The target is a DUF7659 family protein from Staphylococcus epidermidis.

Target sequence: MEKTIAEMKERHREEINNLPMAFAFNNKQLQEGLEKLSASKDEVVGIGAGGFMKKEDVHLLNDTLLRHEKELKLLKNN

Starting nanobody, numbered sequentially along the chain: QVQLVESGGGLVQAGGSLRLSCAASGFTYTDYTMWWYRQAPGKEREWVAAIDQIRGDTWYADSVKGRFTISRDNAKNTVYLQMNSLKPEDTAVYYCNVLLRDDSGQFHLYWGQGTQVTVSA

Folding the sequences together gives this model.
Amino acid sequence: MEKTIAEMKERHREEINNLPMAFAFNNKQLQEGLEKLSASKDEVVGIGAGGFMKKEDVHLLNDTLLRHEKELKLLKNN
Amino acid sequence: QVQLVESGGGLVQAGGSLRLSCAASGFTYTDYTMWWYRQAPGKEREWVAAIDQIRGDTWYADSVKGRFTISRDNAKNTVYLQMNSLKPEDTAVYYCNVLLRDDSGQFHLYWGQGTQVTVSA
């Protein structure tokens, strides 16, 4: 576990950025994102702000966010 | 402050129906996803249904597909879960949550307190 909040937040950002997500604001970007995820349109679910993930993977985002919240609370000791 | 308030839980016989409500308030973001999760005793929370705020698209877990329907009333800022053909294995605390992505690209996850659904044989 990191010693500082800044170091922990950097790891948290990296972990989010490495999740199997794609973002699209037009049809071309949608097709590129589906290809990146190796998915058809019917296999994905929206996660906000143009983002999407495979339905089977969405738990990875929620689980990661819950773990990040717990880790920050432990480090802050408040 | 973000508030999510679930209601509509209760005791129902197998084969019955319930409608859960989640009233949302306290945030100004418009691009978010509303979710229903559930947690049975001794199990991890699992995803049940989702609705996208912008497009209104809906998604369901395989275990509830065809039995549950998620819907939204924009005027009341409320999301519903219509649960039909209930089975004892649907017994759980049902949670509403909101997944937001802010302007900087950061995700925020907010949970309600939950509402108990009990389905008797």
């Amino acid at each position: 576990m990191e010693k500082t909040i800044a170091e922990m937040k950097e790891r948290h950002r990296e972990e989010i950025n490495n999740l199997p997500m794609a973002f699209a604001f037009n049809n071309k970007q949608l097709q590129e994102g589906l290809e990146k995820l190796s998915a058809s349109k019917d296999e994905v679910v929206g996660i906000g702000a143009g983002g999407f993930m495979k339905k089977e993977d969405v738990h990875l985002l929620n689980d990661t966010l819950l773990r990040h919240e717990k880790e920050l609370k432990l480090l802050k000791n408040n | 402050q973000v508030q999510l308030v679930e209601s509509g839980g209760g005791l129902v016989q197998a084969g019955g129906s319930l409608r859960l409500s989640c009233a949302a308030s306290g945030f100004t973001y418009t691009d978010y996803t509303m979710w229903w999760y559930r947690q049975a005793p001794g199990k991890e929370r699992e995803w049940v249904a989702a609705i996208d705020q912008i497009r209104g698209d809906t998604w369901y877990a395989d275990s509830v597909k065809g039995r549950f329907t998620i819907s939204r009333d924009n005027a009341k800022n409320t999301v519903y879960l219509q649960m039909n053909s209930l089975k004892p294995e649907d017994t759980a605390v049902y949670y509403c949550n909101v997944l937001l992505r802010d302007d900087s690209g950061q995700f925020h996850l907010y949970w309600g307190q939950g509402t108990q659904v009990t389905v008797s044989a």

All structures and binding effects described here are computed predictions rather than measurements.

Would a variant with arginine in place of the binder's His108 improve on the starting design? Yes, it is a predicted improvement. Neither side chain at this CDR3 position keeps steady contact with the target, so any benefit is probably indirect. New contacts appear elsewhere: the binder's Glu44 forms a salt bridge with target Lys70, its Arg45 rests against target Leu66, and its Trp59 meets target Val58. This variant becomes the working design.

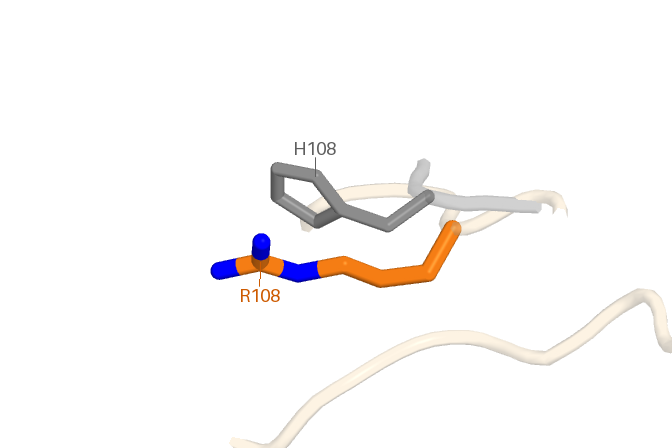
Arginine (orange) in place of His108 (gray), with no target residue (blue in the close-ups) near enough to draw. Here and below, any dashes link polar atoms that lie close in one sampled model; the discussion ignores those that don't recur across predictions.

With valine in place of Thr33, does the binder hold the target more tightly than the working design does? No, predicted binding is weaker. Valine is about threonine's size but lacks its hydroxyl. Both only graze target Gly46 from this CDR1 position, so the contacts do not explain the loss. Thr33 stays.

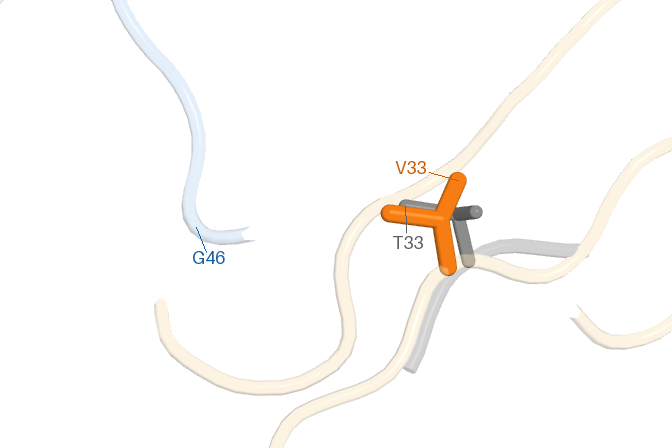
Valine in place of Thr33, beside target Gly46.

Would isoleucine in place of Arg55, valine in place of Leu99 and glycine in place of Asp102 hurt binding? Yes, they are predicted to hurt badly, and the variant cannot be placed reliably on the target. In the working design, Arg55 in CDR2 hydrogen-bonds to the backbone of target Val44. In CDR3, Leu99 lies against target Leu61, and Asp102 brushes target Ala49. Isoleucine's side chain cannot make that hydrogen bond, but the changes come together, so none can be singled out.

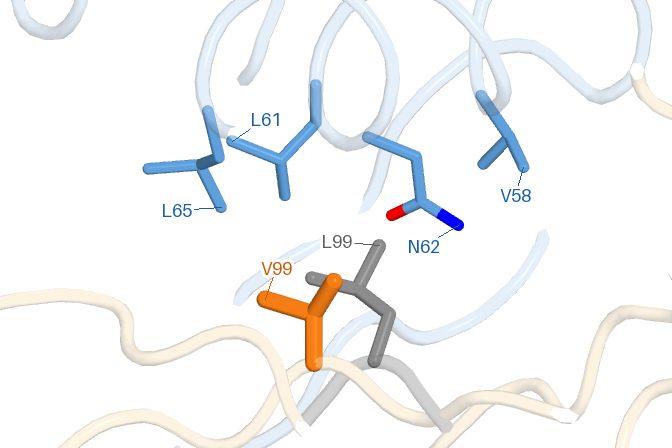
Valine in place of Leu99, with target Val58, Leu61, Asn62 and Leu65.

What happens to complex formation with asparagine in place of Asp31, glycine in place of Arg55 and asparagine in place of Arg101? It is predicted to be strongly disfavoured, with no dependable binding geometry. The working design's Asp31 only skims target Gly46, Gly48 and Ala49, whereas its Arg101 lies along Phe23, Gly48 and Ala49 and hydrogen-bonds to the Ala49 backbone. Shortening both arginines plausibly loosens the grip on the target's strands and adjoining loop. The changes are dropped.

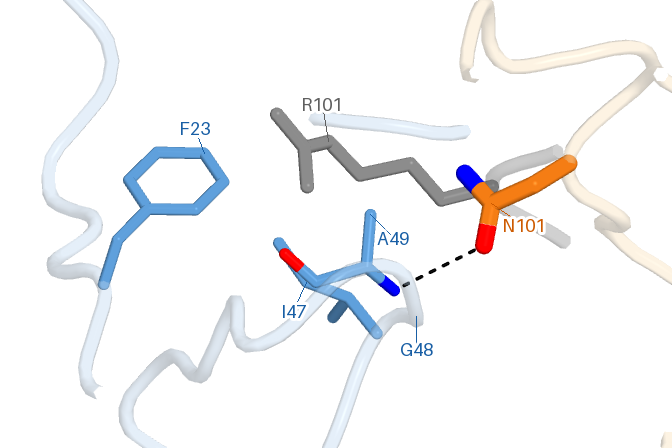
Asparagine in place of Arg101, with target Phe23, Ile47, Gly48 and Ala49.

If the only change is asparagine in place of Arg101, do we lose affinity? Yes, predicted affinity falls. Asparagine still touches target Gly48 and Ala49, and it hydrogen-bonds to the backbone of Gly48 instead of Ala49. It no longer reaches target Phe23, however, which suggests that arginine's length is useful here. The loss is milder than in the previous variant, so this change does not account for all of that one. Arg101 stays.

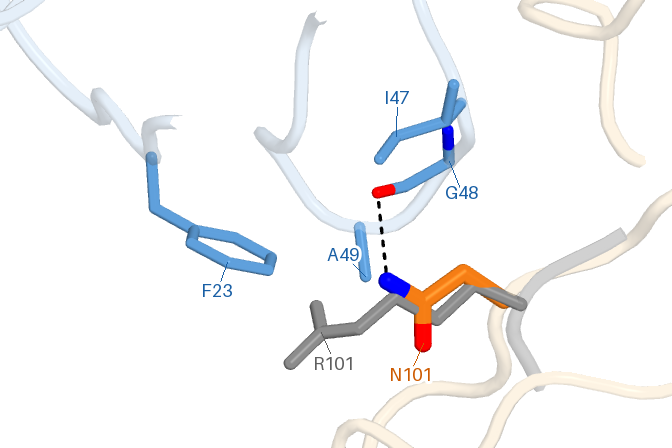
Asparagine in place of Arg101 as a single change, with target Phe23, Ile47, Gly48 and Ala49.

Would lysine in place of Arg101, aspartate in place of Phe107 and tyrosine in place of Leu109 improve the working design? No, the prediction is a large setback, with no clear docking arrangement. In the working design, Phe107 in CDR3 sits among target Ile16, Met21, Ile47, Leu61 and Leu65, while Leu109 covers Leu65 and Leu66. Lysine keeps the charge at 101, but aspartate brings a charge to an oily patch and tyrosine adds bulk beside it. The aspartate is a likely contributor, though this variant does not isolate it.

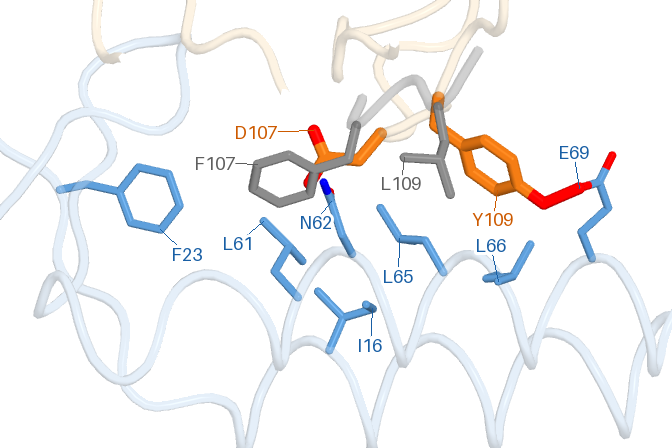
Aspartate in place of Phe107 and tyrosine in place of Leu109, with target residues including Ile16, Leu61, Leu65 and Leu66.

Does a variant with histidine in place of Asp102, serine in place of Phe107 and valine in place of Leu109 bind more tightly? No, binding is predicted to be far weaker, and its position on the target is uncertain. Asp102 has little contact to lose. Serine and valine, though, are smaller than the residues they replace, and would probably leave the hydrophobic surface around target Leu65 poorly covered. The working design stands.

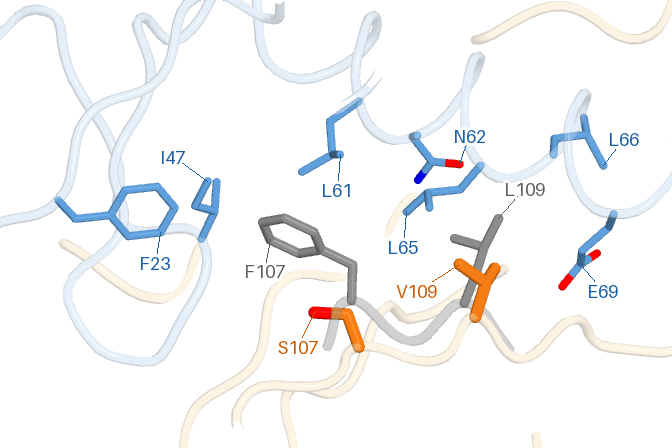
Serine in place of Phe107 and valine in place of Leu109, laid onto the earlier design's pose near target Ile47, Leu61, Leu65 and Leu66.

Would valine in place of Leu99, by itself, hurt how the binder sticks? No, it likely has no real effect. Leucine contacts target Leu61, while valine contacts Leu61, Asn62 and Leu65. The binder's Asp31 also gains hydrogen bonds to the backbone of target Gly48 and Ala49, and its Arg55 gains one to the backbone of Lys41. A longer list of contacts thus need not mean better predicted binding. Valine is tolerated but not adopted, and it alone cannot explain the earlier loss alongside the changes at 55 and 102.

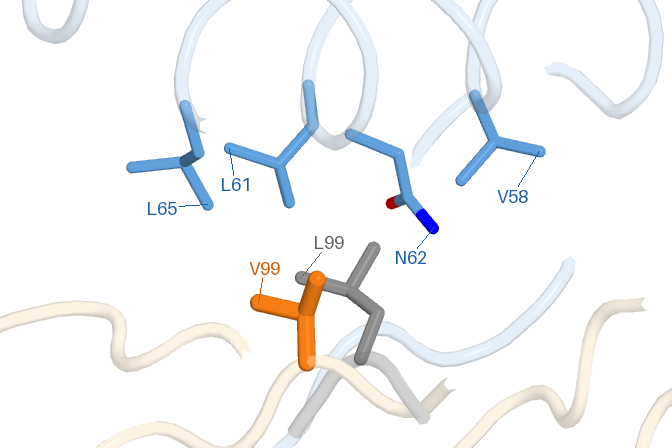
Valine in place of Leu99 as a single change, with target Val58, Leu61, Asn62 and Leu65.

How does the complex fare with tyrosine in place of Asn97 and threonines in place of Phe107 and Leu109? Its formation is predicted to be strongly disfavoured, and no trustworthy arrangement emerges. In the working design, Asn97 in CDR3 hydrogen-bonds to target Asn62. A bulky tyrosine may not preserve that pairing, and the small, polar threonines offer less to the target's leucines. Any of these could contribute, and none is kept.

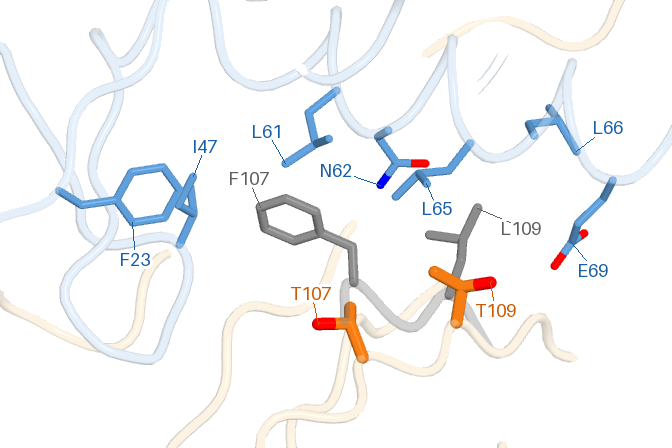
Threonines in place of Phe107 and Leu109, laid onto the earlier design's pose near target Ile47, Leu61, Leu65 and Leu66.

Do we lose affinity with proline in place of Asn97? Yes, predicted affinity falls sharply, and the model cannot settle on how the proteins meet. Proline has no side-chain amide to pair with target Asn62, and it constrains the backbone at the base of CDR3. Either the missing hydrogen bond or a distorted loop could be responsible. Asn97 stays.

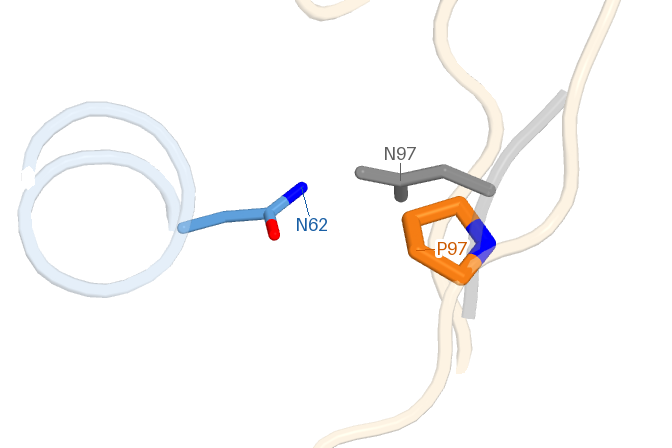
Proline in place of Asn97, beside target Asn62.

Would leucine in place of Asp57, phenylalanine in place of Leu99 and tyrosine in place of Phe107 make a better binder? No, this is a large predicted setback, without a reliable bound structure. Asp57 in CDR2 forms a salt bridge with target Lys55, which leucine cannot do. The other changes add a ring and a hydroxyl near target Leu61, where they may crowd the interface. Their separate effects are unknown, and all are dropped.

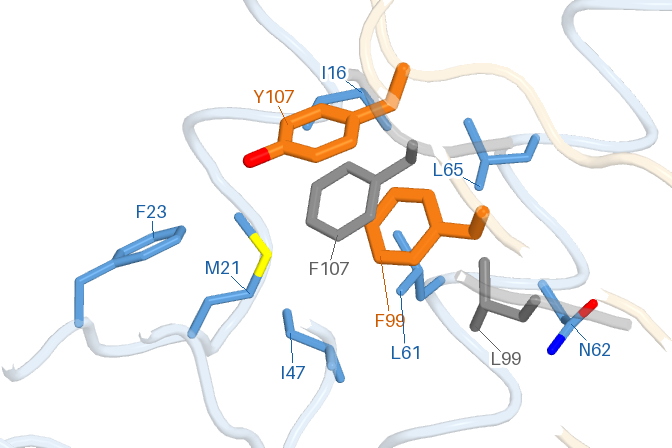
Tyrosine in place of Phe107 and phenylalanine in place of Leu99, with target residues including Met21, Ile47, Leu61 and Leu65.

With only aspartate in place of Phe107, is binding tighter? No, it is predicted to be far weaker, with no convincing fit to the target. Phenylalanine's ring bridges target Ile16, Met21, Ile47, Leu61 and Leu65. A short carboxylate would cover little of that surface and is costly to remove from water. This change is enough for a large loss even without the earlier accompanying changes at 101 and 109, so Phe107 stays.

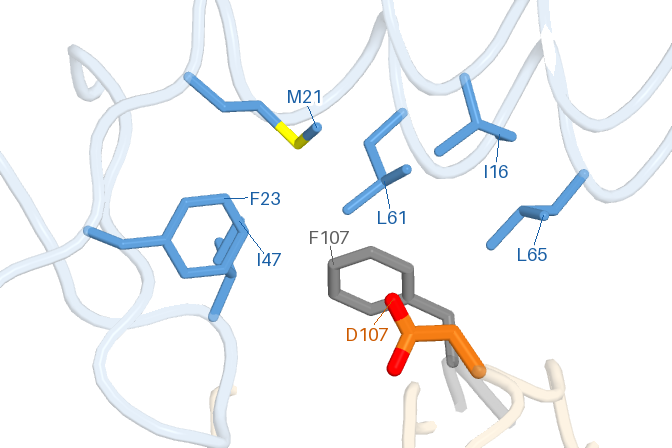
Aspartate in place of Phe107, with target Ile16, Met21, Phe23, Ile47, Leu61 and Leu65.

Would tryptophan in place of Asn97, isoleucine in place of Leu99 and histidine in place of Phe107 hurt binding? Yes, they are predicted to hurt, and the variant's placement is doubtful. Tryptophan replaces the small partner of target Asn62, isoleucine reshapes the contact with Leu61, and histidine offers the oily patch a more polar ring. The loss is smaller than with aspartate at 107, but the contacts cannot say why. The working design is unchanged.

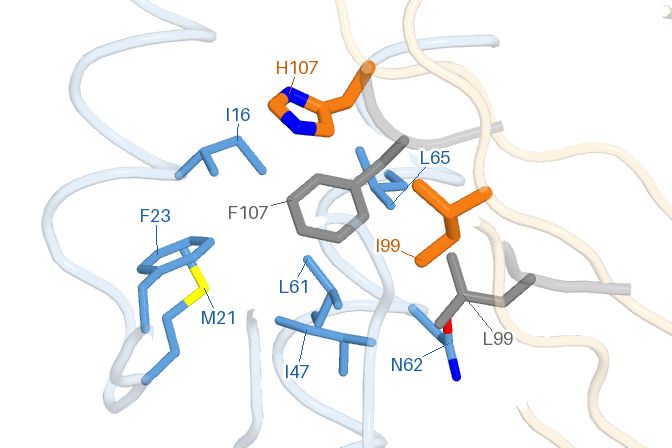
Histidine in place of Phe107 and isoleucine in place of Leu99, with target residues including Ile47, Leu61, Asn62 and Leu65.

What is the outlook for the complex with alanine in place of Arg55, serine in place of Asp102 and valine in place of Phe107? Formation is predicted to be strongly disfavoured, and the binding geometry is unresolved. Valine is hydrophobic but may be too short to span the patch that phenylalanine covers. Alanine also removes the side chain that reaches the backbone of target Val44, so the loss cannot be assigned to size at 107 alone. None of the changes is kept.

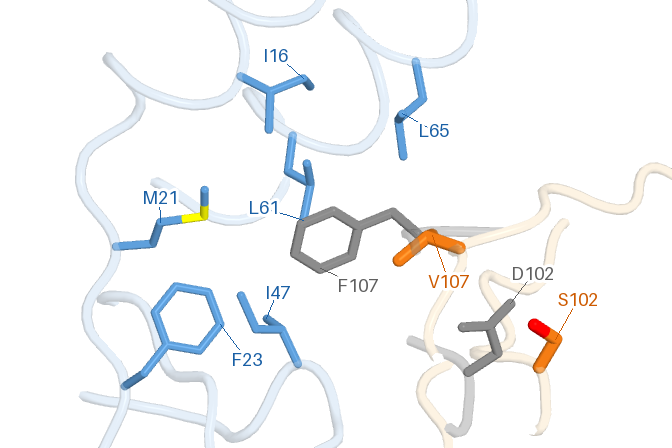
Valine in place of Phe107 and serine in place of Asp102, laid onto the earlier design's pose near target Ile16, Met21, Ile47 and Leu61.

Does affinity drop with lysine in place of Asn97, tryptophan in place of Phe107 and phenylalanine in place of Leu109? Yes, it is predicted to drop steeply, with no credible placement on the target. The larger rings preserve hydrophobic character but may fit poorly against target Leu61, Leu65 and Leu66. Lysine meanwhile puts a long, charged side chain where asparagine pairs with target Asn62. These effects cannot be separated, and the variant is set aside.

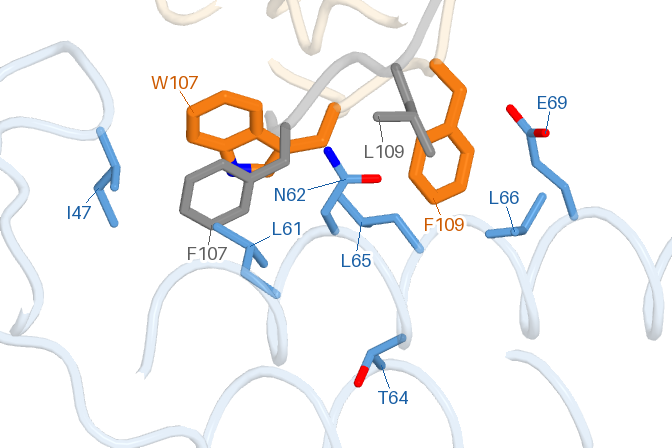
Tryptophan in place of Phe107 and phenylalanine in place of Leu109, laid onto the earlier design's pose near target Ile47, Leu61, Leu65 and Leu66.

Would glycine in place of Arg55, on its own, improve the working design? No, it is a large predicted setback, and the binder has no well-defined position. Arg55 sits near the like charge of target Lys55, so removing it might seem helpful. Its hydrogen bond to the backbone of target Val44 may matter more, and glycine could also loosen CDR2. That reading fits the losses in the variants carrying isoleucine or alanine here. Arg55 stays.

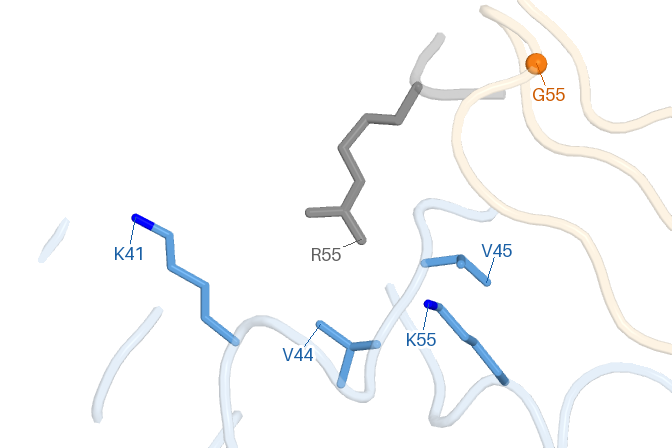
Glycine in place of Arg55, laid onto the earlier design's pose near target Lys41, Val44, Val45 and Lys55.

Does a variant with tyrosine in place of Asp52, valine in place of Leu99 and arginine in place of Ser104 bind more tightly? Yes, it is predicted to bind much more tightly. Asp52 in CDR2 has no steady target contact, whereas tyrosine lies against target Val45 and Gly46 and hydrogen-bonds to the Gly46 backbone. Valine again meets target Leu61, Asn62 and Leu65, and neither residue at 104 makes lasting contact. The binder's Asp31 also settles against target Gly46, and its Arg101 gains a hydrogen bond to the Gly48 backbone. Since valine alone was neutral, tyrosine is the most plausible source of the gain, but no variant isolates it. All three changes are carried forward.

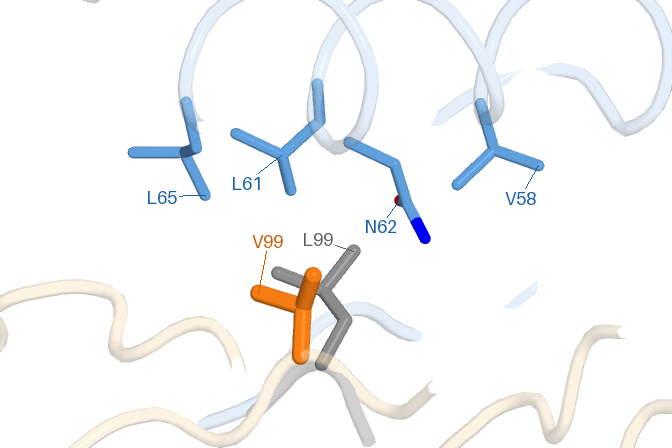
Valine in place of Leu99 in this combined variant, with target Val58, Leu61, Asn62 and Leu65.

The best design overall therefore carries Tyr52, Val99, Arg104 and Arg108. Its predicted binding is far better than that of the starting design, although confidence in its modelled interface is only moderate.

Final sequence: QVQLVESGGGLVQAGGSLRLSCAASGFTYTDYTMWWYRQAPGKEREWVAAIYQIRGDTWYADSVKGRFTISRDNAKNTVYLQMNSLKPEDTAVYYCNVVLRDDRGQFRLYWGQGTQVTVSA

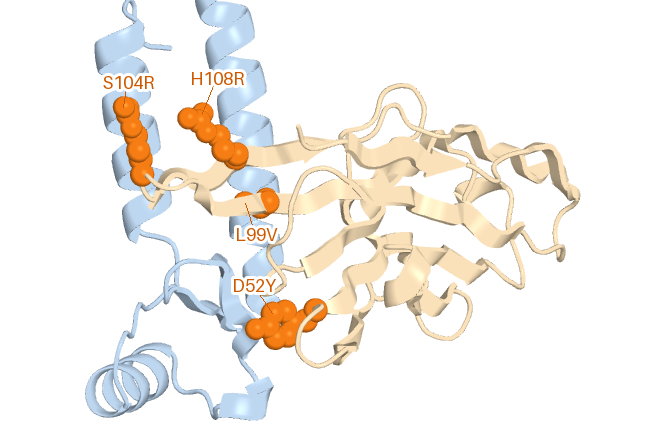
The whole final complex, with the target pale blue, the binder pale orange and side chains that differ from the start as orange spheres.

What, then, does this target want from a binder? The predictions favour hydrophobic cover for the patch formed by its Ile16, Met21, Ile47, Leu61 and Leu65. The binder supplies this with phenylalanine at 107, flanked by leucine or valine at 99 and by leucine at 109, which extends the cover to target Leu66. They also favour side chains that can reach and hydrogen-bond to the target's backbone from Val44 to Ala49: arginine at 55 and 101, and probably tyrosine at 52.

Around this core, the favoured design keeps Asn97 paired with target Asn62, and the acidic Asp57 and Glu44 opposite target Lys55 and Lys70, though neither salt bridge is tested alone. Threonine is preferred to valine at 33, and arginine to histidine at 108, for reasons their own contacts do not reveal.

The predictions argue most clearly against aspartate at 107, proline at 97, glycine at 55 and, less strongly, a short side chain such as asparagine at 101. Every variant that replaces Phe107, Leu109 or Asn97 fares worse, but most carry several changes, so they counsel caution at those positions without ruling out each substitute.